# A two-helix minibinder against adenylyl-sulfate kinase

A phenylalanine projects from one helix of bacterial adenylyl-sulfate kinase, with basic residues and leucines for neighbors and a glutamate on a nearby strand. This surface was the site for a 66-residue minibinder. All structures and outcomes here were computed, and none was tested experimentally.

Target: MSFTLWFTGLSGAGKTSLSSRLYEELLKRSAPVELLDGDVIRNNFAQDLTFSREHRNINVKRIGFLSKLLNKHGVVAIVAMISPYEEVREQNRQTIGNYIEVFVDCPIDVLEKRDPKGLYARAKKGIVKNFTGVSDPYERPQHPEVVVHTNVQTIEESLSVILEYLKEKSFIE

Starting binder: QEDRERRRRLRRRLRHRRALLRLLERILQDEEENPGEDGDDEVQQELMRPLRTYIRFKRRELAEAQ

Backbone model:
Amino acid sequence: MSFTLWFTGLSGAGKTSLSSRLYEELLKRSAPVELLDGDVIRNNFAQDLTFSREHRNINVKRIGFLSKLLNKHGVVAIVAMISPYEEVREQNRQTIGNYIEVFVDCPIDVLEKRDPKGLYARAKKGIVKNFTGVSDPYERPQHPEVVVHTNVQTIEESLSVILEYLKEKSFIE
Amino acid sequence: QEDRERRRRLRRRLRHRRALLRLLERILQDEEENPGEDGDDEVQQELMRPLRTYIRFKRRELAEAQ
């Protein structure tokens, strides 16, 4: 059964780490699967898009469409994007159908303290514009299928929560 | 023993990448031959452009891994 796992959350919350681990787990199970990571997308084939609300929504809709096509052809899609706006996430939920939203929840004050790449500090100084959670809003998912709390869970604990949901709902064995 | 397992993982990933690229190319062909029932050529082309760009990226990624 093909489906889309859509990881949403603030920069640095753990979306890439968790999605990569899940991708490897599904590859071991011989599932046709593709990982669509927002940083990879931006660096390789969405360089024309800024971080404005309009352009973020265009990017999120593009990846929603690609996910639908992958699912139509029997490929599981794993998406890791900040995807800050609820309306477009909900549009993708409807478009895709078998859509599982994973909210990667980490409090912004924890992320600001960790700040390993210095992005939050630069955003607070105004050096980085349109930074979600600082100068731009992040709209928390209202009805995510899964929530993980990466400030208090290890990556293994967070991964187990996701895998248990997938097993319980019969998306995987 | 660890080197053997690492080589197995790499080979598995390469096989998966090749298979996925062939599937993506088939998806593109299917969508070009059978446009969506919604029928808006401008909307279809906007959606197909990201897919074409993605396929070019995956081709380059595979070539670099070989």

The binder's first helix ran from target E24 past V75 to L69. Its second covered target F65, the phenylalanine in question, along with F45 and the strand glutamate, E34. Substitutions always refer to the binder, and each variant was compared with the parent, the best design at that point.

## The contacts along both helices

E31Q with N34E was computed to be neutral. At the end of the first helix, glutamine kept the contact with target L69 but gave up the salt bridge to K72, which suggests that the bridge was dispensable. Loop position 34 made no lasting contact either way.

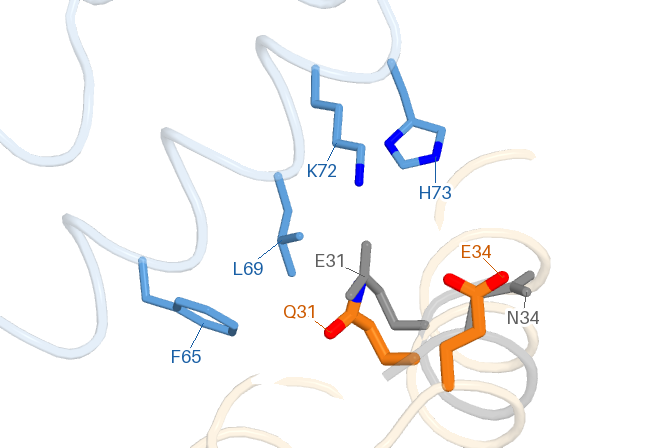
E31Q and N34E with target F65, L69, K72 and H73; in close-ups, old side chains are gray, new ones orange and target residues blue. Throughout, dashed lines are the polar contacts of just the one model drawn; the text goes by what most predictions agree on, which may be fewer bonds.

L47I and F57Y, both in the second helix, made no appreciable difference to the prediction. Isoleucine rested against target F65 as leucine had, while tyrosine stayed on V40 and N44 but let go of F45.

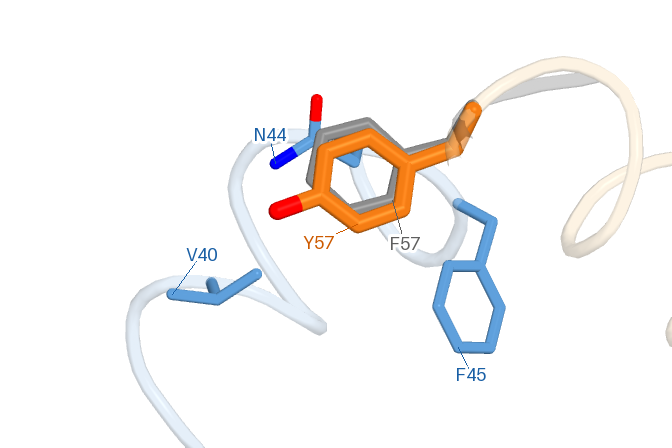
F57Y beside target V40, N44 and F45.

The combination of R13Y, L20N, L23M and F57P was computed to be strongly unfavorable, and the binder could not be placed reliably. The original residues had reached target E24, E34, V75 and the F45 patch. Proline lacks the backbone NH that a helix needs, making it a plausible culprit, though it was never tested separately.

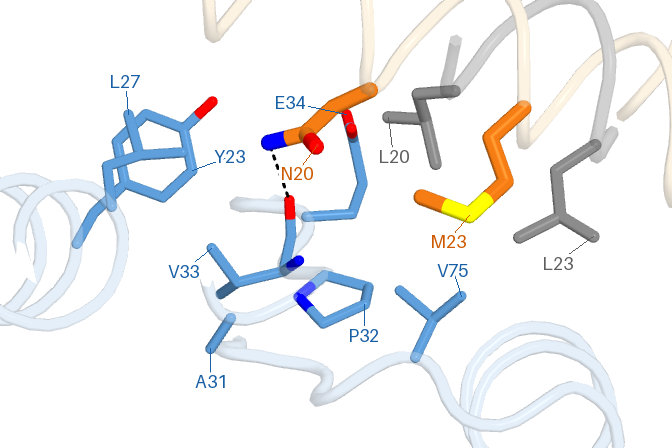
L20N and L23M near target P32, V33, E34 and V75.

L20V, E31Q, L47M and L51I together came out level with the parent. Methionine added target R62 to the F65 contact, and isoleucine settled against F65 and L66 where leucine had only grazed the surface. Valine and glutamine withdrew from the target, so gains and losses may have canceled.

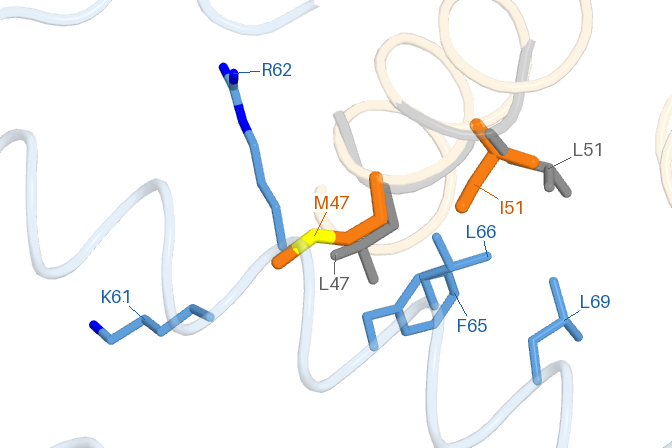
L47M and L51I with target R62, F65, L66 and L69.

## The first helix and the target's strand

On its own, L20V was computed to be neutral. Leucine had lain against target E34 and V75, whereas the shorter valine merely brushed V33 and E34. Evidently this position did not need leucine's full reach.

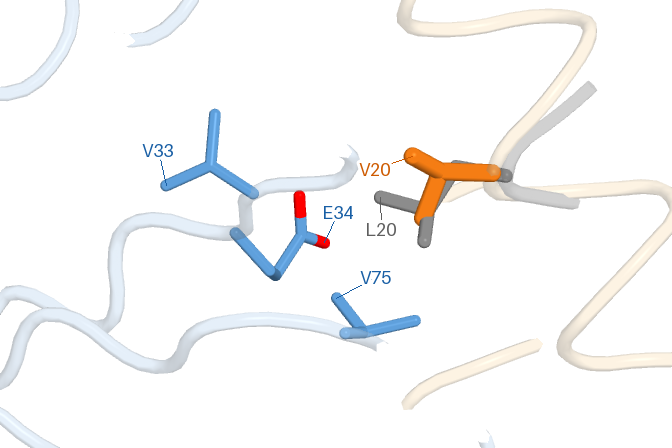
L20V beside target V33, E34 and V75.

Pairing L20K with E31L left the predicted standing unchanged. Lysine formed a salt bridge with target E34 and a hydrogen bond to Y23, while leucine covered F65 and L69. The binder moved, however, losing the bridge from its R13 to target E24 and the contacts of its H16 with L27 and P32. The new interactions appear to have been a trade.

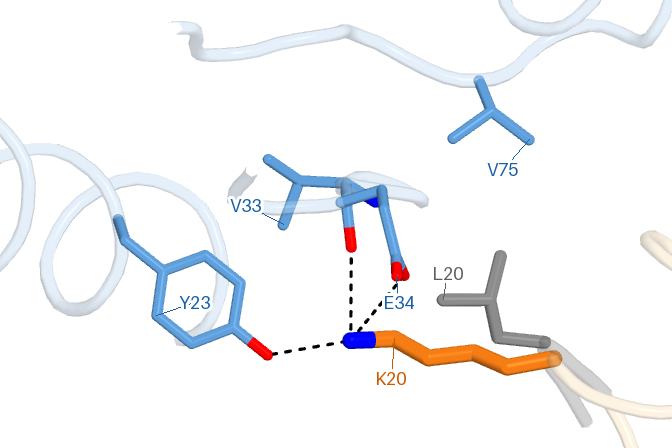
L20K with target Y23, V33, E34 and V75.

R9H had no clear computed effect. Neither side chain, early in the first helix, engaged the target consistently.

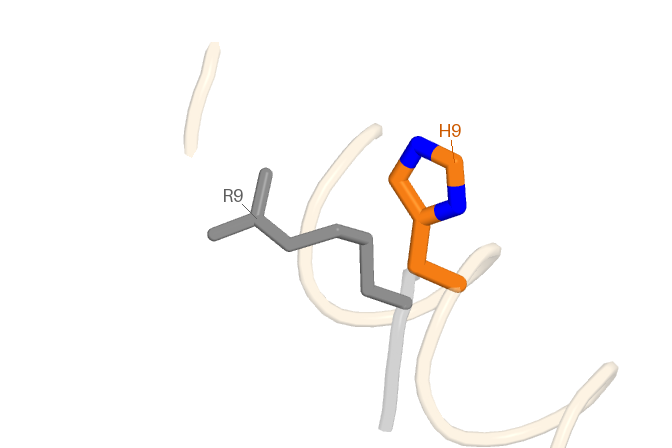
R9H, with no target residue close enough to draw.

R12A, R13K, L23K and F57M were computed to be unfavorable as a set. The lysines preserved the bridge to target E24 and the contact with V75, but alanine lost a light touch on L27 and K28, and methionine only skimmed the patch that phenylalanine had covered. Binder H16 also slipped off target P32 and V33. Thinner packing at several points may explain the decline.

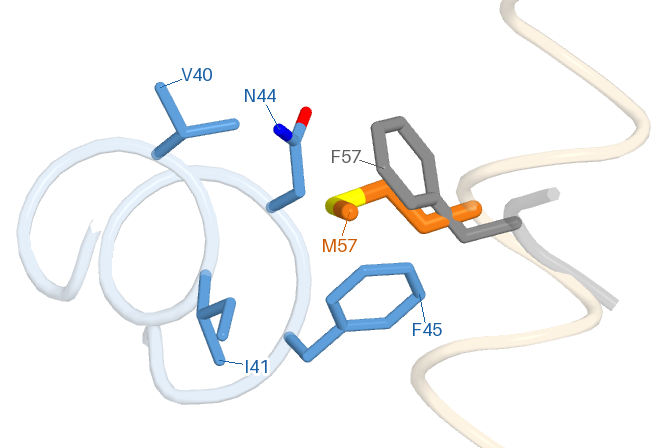
F57M near target V40, I41, N44 and F45.

## Around target F65 and F45

For V43F, the computed outcome was a draw. At the start of the second helix, phenylalanine reached target F65, which valine had not, while binder H16 lost touch with target P32. The added aromatic contact was not enough by itself.

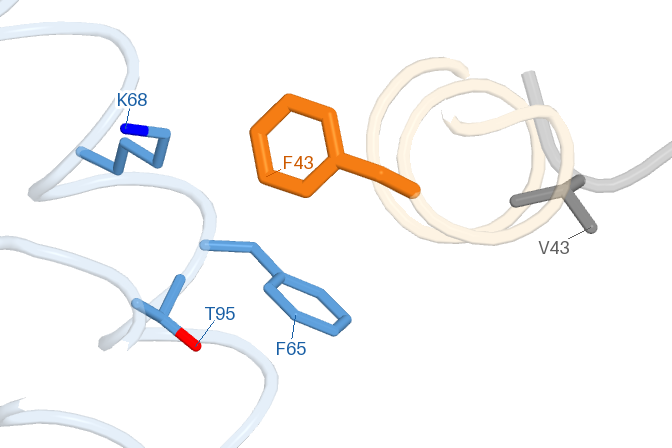
V43F with target F65, K68 and T95, the old binder overlaid on the new pose.

R12L, E31Q, V43F and T53R were computed to be favorable, and this variant became the parent. Binder F43 now lay against target K61, R62 and F65; the long aliphatic stems of basic residues can make good partners for a ring. Arginine at 53 left threonine's contact with target F45 for N44 and Q47, hydrogen-bonding to the latter. Binder Q31 kept target L69, and L12 stayed clear. The whole binder also shifted, bringing its I27 onto target L70 and loosening its F57, so no single substitution can take the credit.

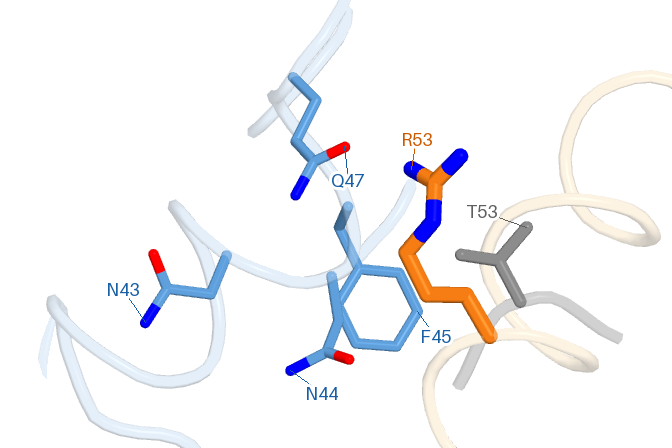
T53R beside target N43, N44, F45 and Q47.

## The first helix beside target L27

In this new parent, H16D was computed to be unfavorable. Histidine had rested on target L27 and S30, whereas aspartate scarcely reached L27. In this pose, the shorter side chain seems to have given up packing without finding a polar partner.

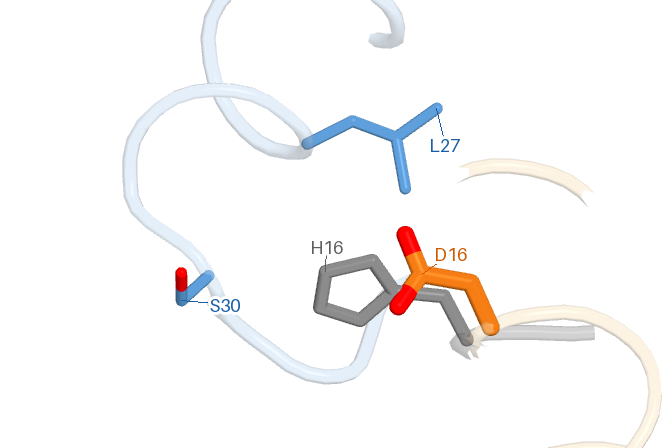
H16D with target L27 and S30.

The prediction was unfavorable for H16I with Q44A. Isoleucine made only glancing contact with target L27 and lost S30, while alanine in the second helix retained the contact with F65. Hydrophobicity alone apparently could not replace histidine's fit, although Q44A may have contributed.

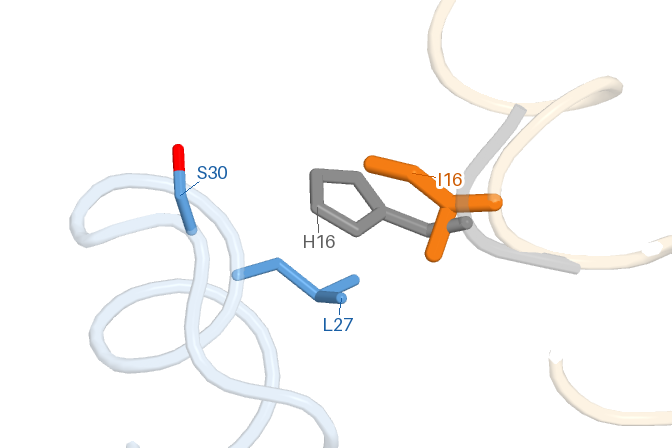
H16I with target L27 and S30.

## The second helix and its neighbors

L20K, L47E, Y54H and F57Q proved strongly unfavorable in the calculation, leaving no dependable binding arrangement. Binder Y54 had hydrogen-bonded to target E34 while nestling among L36, V40, N44 and F45, and binder L47 had spanned target F45 and F65. Making these positions more polar probably mattered more than L20K, which had been tolerated earlier, or the loss of the by then marginal F57.

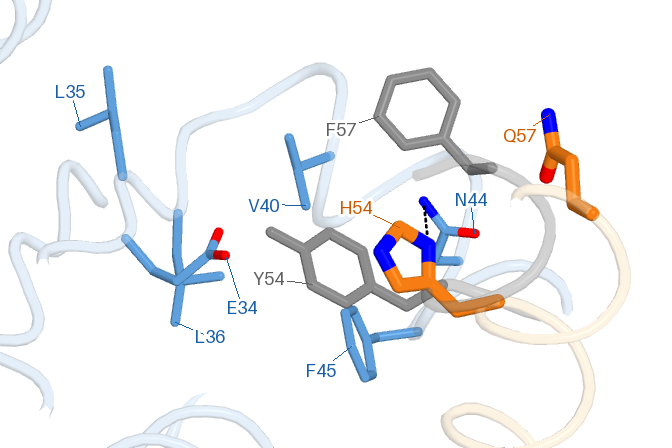
Y54H and F57Q near target E34, L36, V40, N44 and F45.

A large computed penalty came with L20S, R53E, Y54R and F57W. Serine hydrogen-bonded to target E34, and arginine formed a salt bridge with it, bonded to the L35 backbone and touched L36. Tryptophan reached V40. Yet tyrosine's contacts with target V40, N44 and F45 were gone, and glutamate at 53 lost N44 and Q47. Satisfying E34 did not seem to compensate for the missing packing.

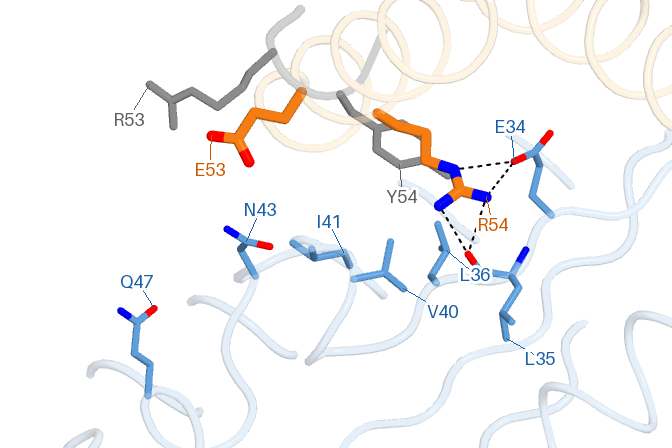
Y54R and R53E with target E34, L35, L36, V40 and Q47.

Y54N with K58L was computed to be highly unfavorable, and no trustworthy pose emerged. Both of the second helix's polar partners for target E34 had been replaced: the tyrosine hydroxyl and the lysine that formed a salt bridge. Asparagine was also probably too small to stand in for the ring.

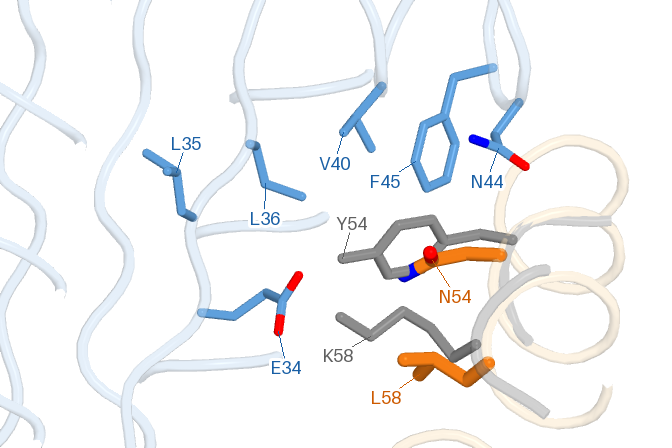
Y54N and K58L near target E34, L36, V40 and F45.

L47M alone was computed to be favorable and was carried forward. Leucine had touched target F45 and F65; the longer, more flexible methionine lay along R62 and F65. Binder R53 gained a salt bridge to target D48, and binder L23 met H73, although several other contacts lapsed. Since L47M had been part of a neutral variant earlier, its benefit may have depended on the surrounding residues.

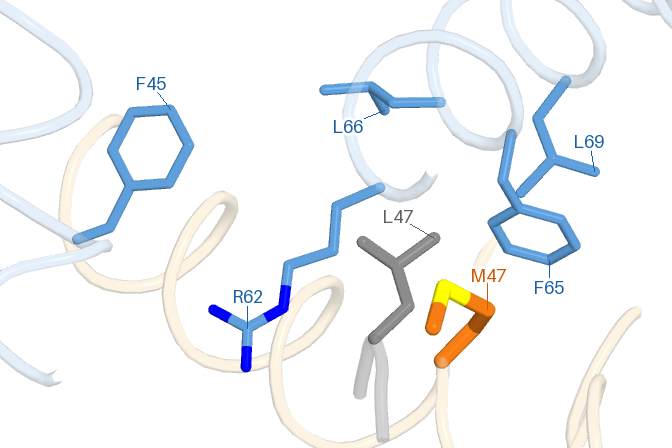
L47M with target F45, R62, F65, L66 and L69.

## Across the face of the site

R13M, L20W, Q31R and F43L were, by computation, strongly unfavorable. Tryptophan hydrogen-bonded to target E34 and extended to L70, and leucine still touched F65. But methionine forfeited the bridge to target E24, and arginine put a positive charge beside K72. Binder H16 also left target P32 and V33, perhaps displaced by the bulk one turn away.

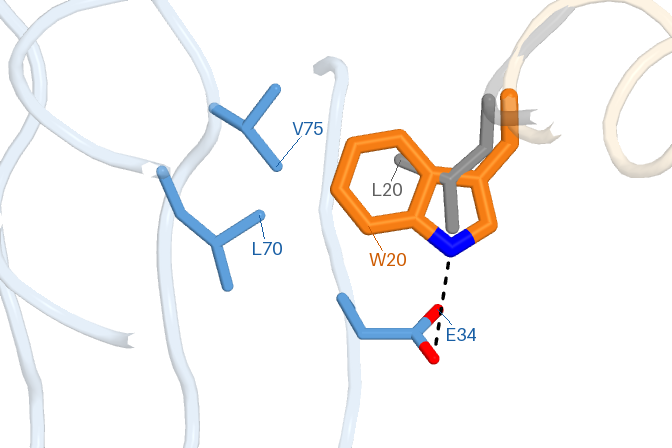
L20W beside target E34, L70 and V75.

H16D combined with L20V was computed to be favorable, giving a new parent. Aspartate kept the contacts with target L27 and V33 and the V33 backbone hydrogen bond that histidine had made in the previous parent. It lost P32 but added a hydrogen bond to Y23, despite lying near the like charge of E34. Valine retained E34 and released V75, while binder A19 and L23 met target P32 and binder L12 met K28.

Separately, in earlier parents, H16D had been unfavorable and L20V neutral. Two smaller side chains on successive turns may have let the helix sit closer, though the changed background could also be responsible.

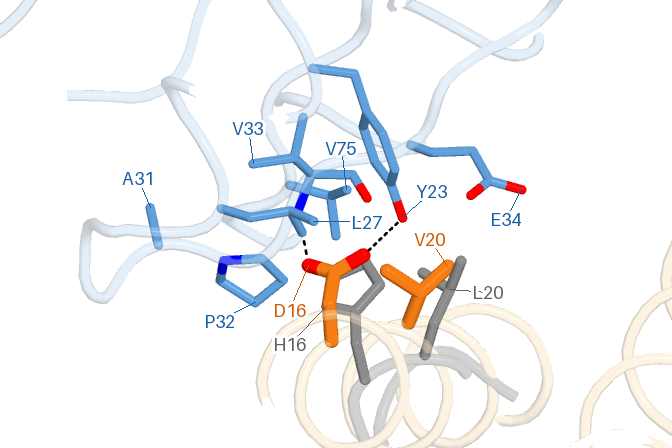
H16D and L20V with target Y23, L27, P32, V33, E34 and V75.

E46A with P50G was computed to be neither favorable nor unfavorable. In the second helix, alanine came just within reach of target R62, and glycine kept only a trace of proline's contact with F45. Binder M47 gained target L66, but the binder's loop residue D38 lost F65, K68 and L69. The parent was retained.

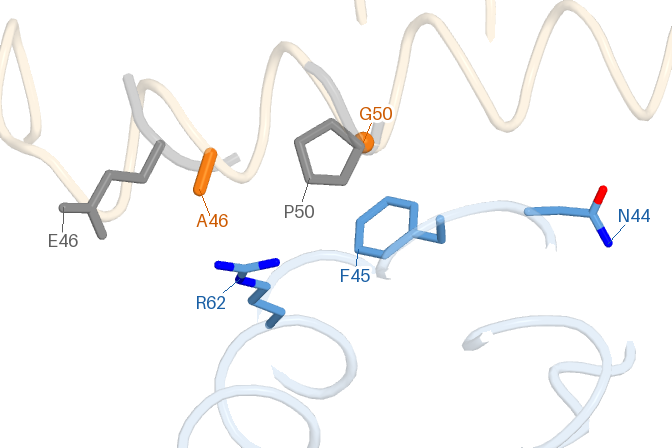
P50G and E46A near target N44, F45 and R62.

## What the target wants from a binder

The best design carried R12L, H16D, L20V, E31Q, V43F, L47M and T53R. It was computed to be far more favorable than the start, with a confidently predicted interface.

Best binder: QEDRERRRRLRLRLRDRRAVLRLLERILQDQEENPGEDGDDEFQQEMMRPLRRYIRFKRRELAEAQ

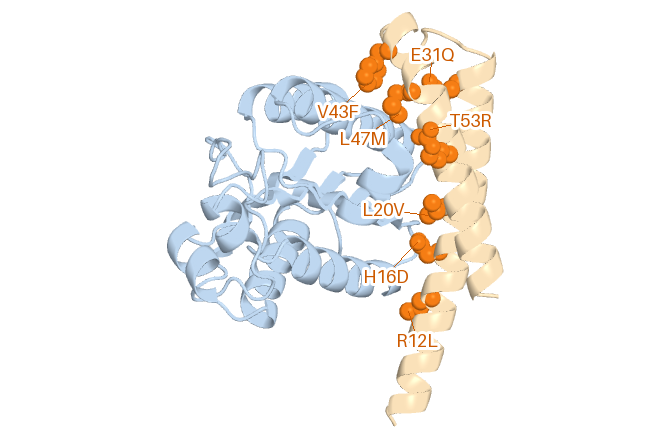
The whole complex, with the target pale blue, the binder pale orange and the side chains that differ from the start as orange spheres.

On the binder's second helix, the predictions favor tyrosine at 54, whose ring fits among target L36, V40, F45 and L66 while its hydroxyl meets E34, with lysine at 58 as another partner for that glutamate. Every variant that replaced Y54 fared far worse, though each carried other substitutions. The predictions also favor phenylalanine at 43 and methionine at 47 over target R62 and F65, arginine at 53 toward N44 and Q47, and an aromatic residue at 57.

On the first helix, they favor a basic residue at 13 for target E24, nonpolar residues at 23 and 27 against the P32, V75 and L69 surfaces, and aspartate at 16 when accompanied by valine at 20. Position 31 accepted neutral side chains. The predictions argue against proline at 57, positive charge beside target K72, and exchanging the second helix's hydrophobic packing for polar contacts, although these warnings all come from combined substitutions.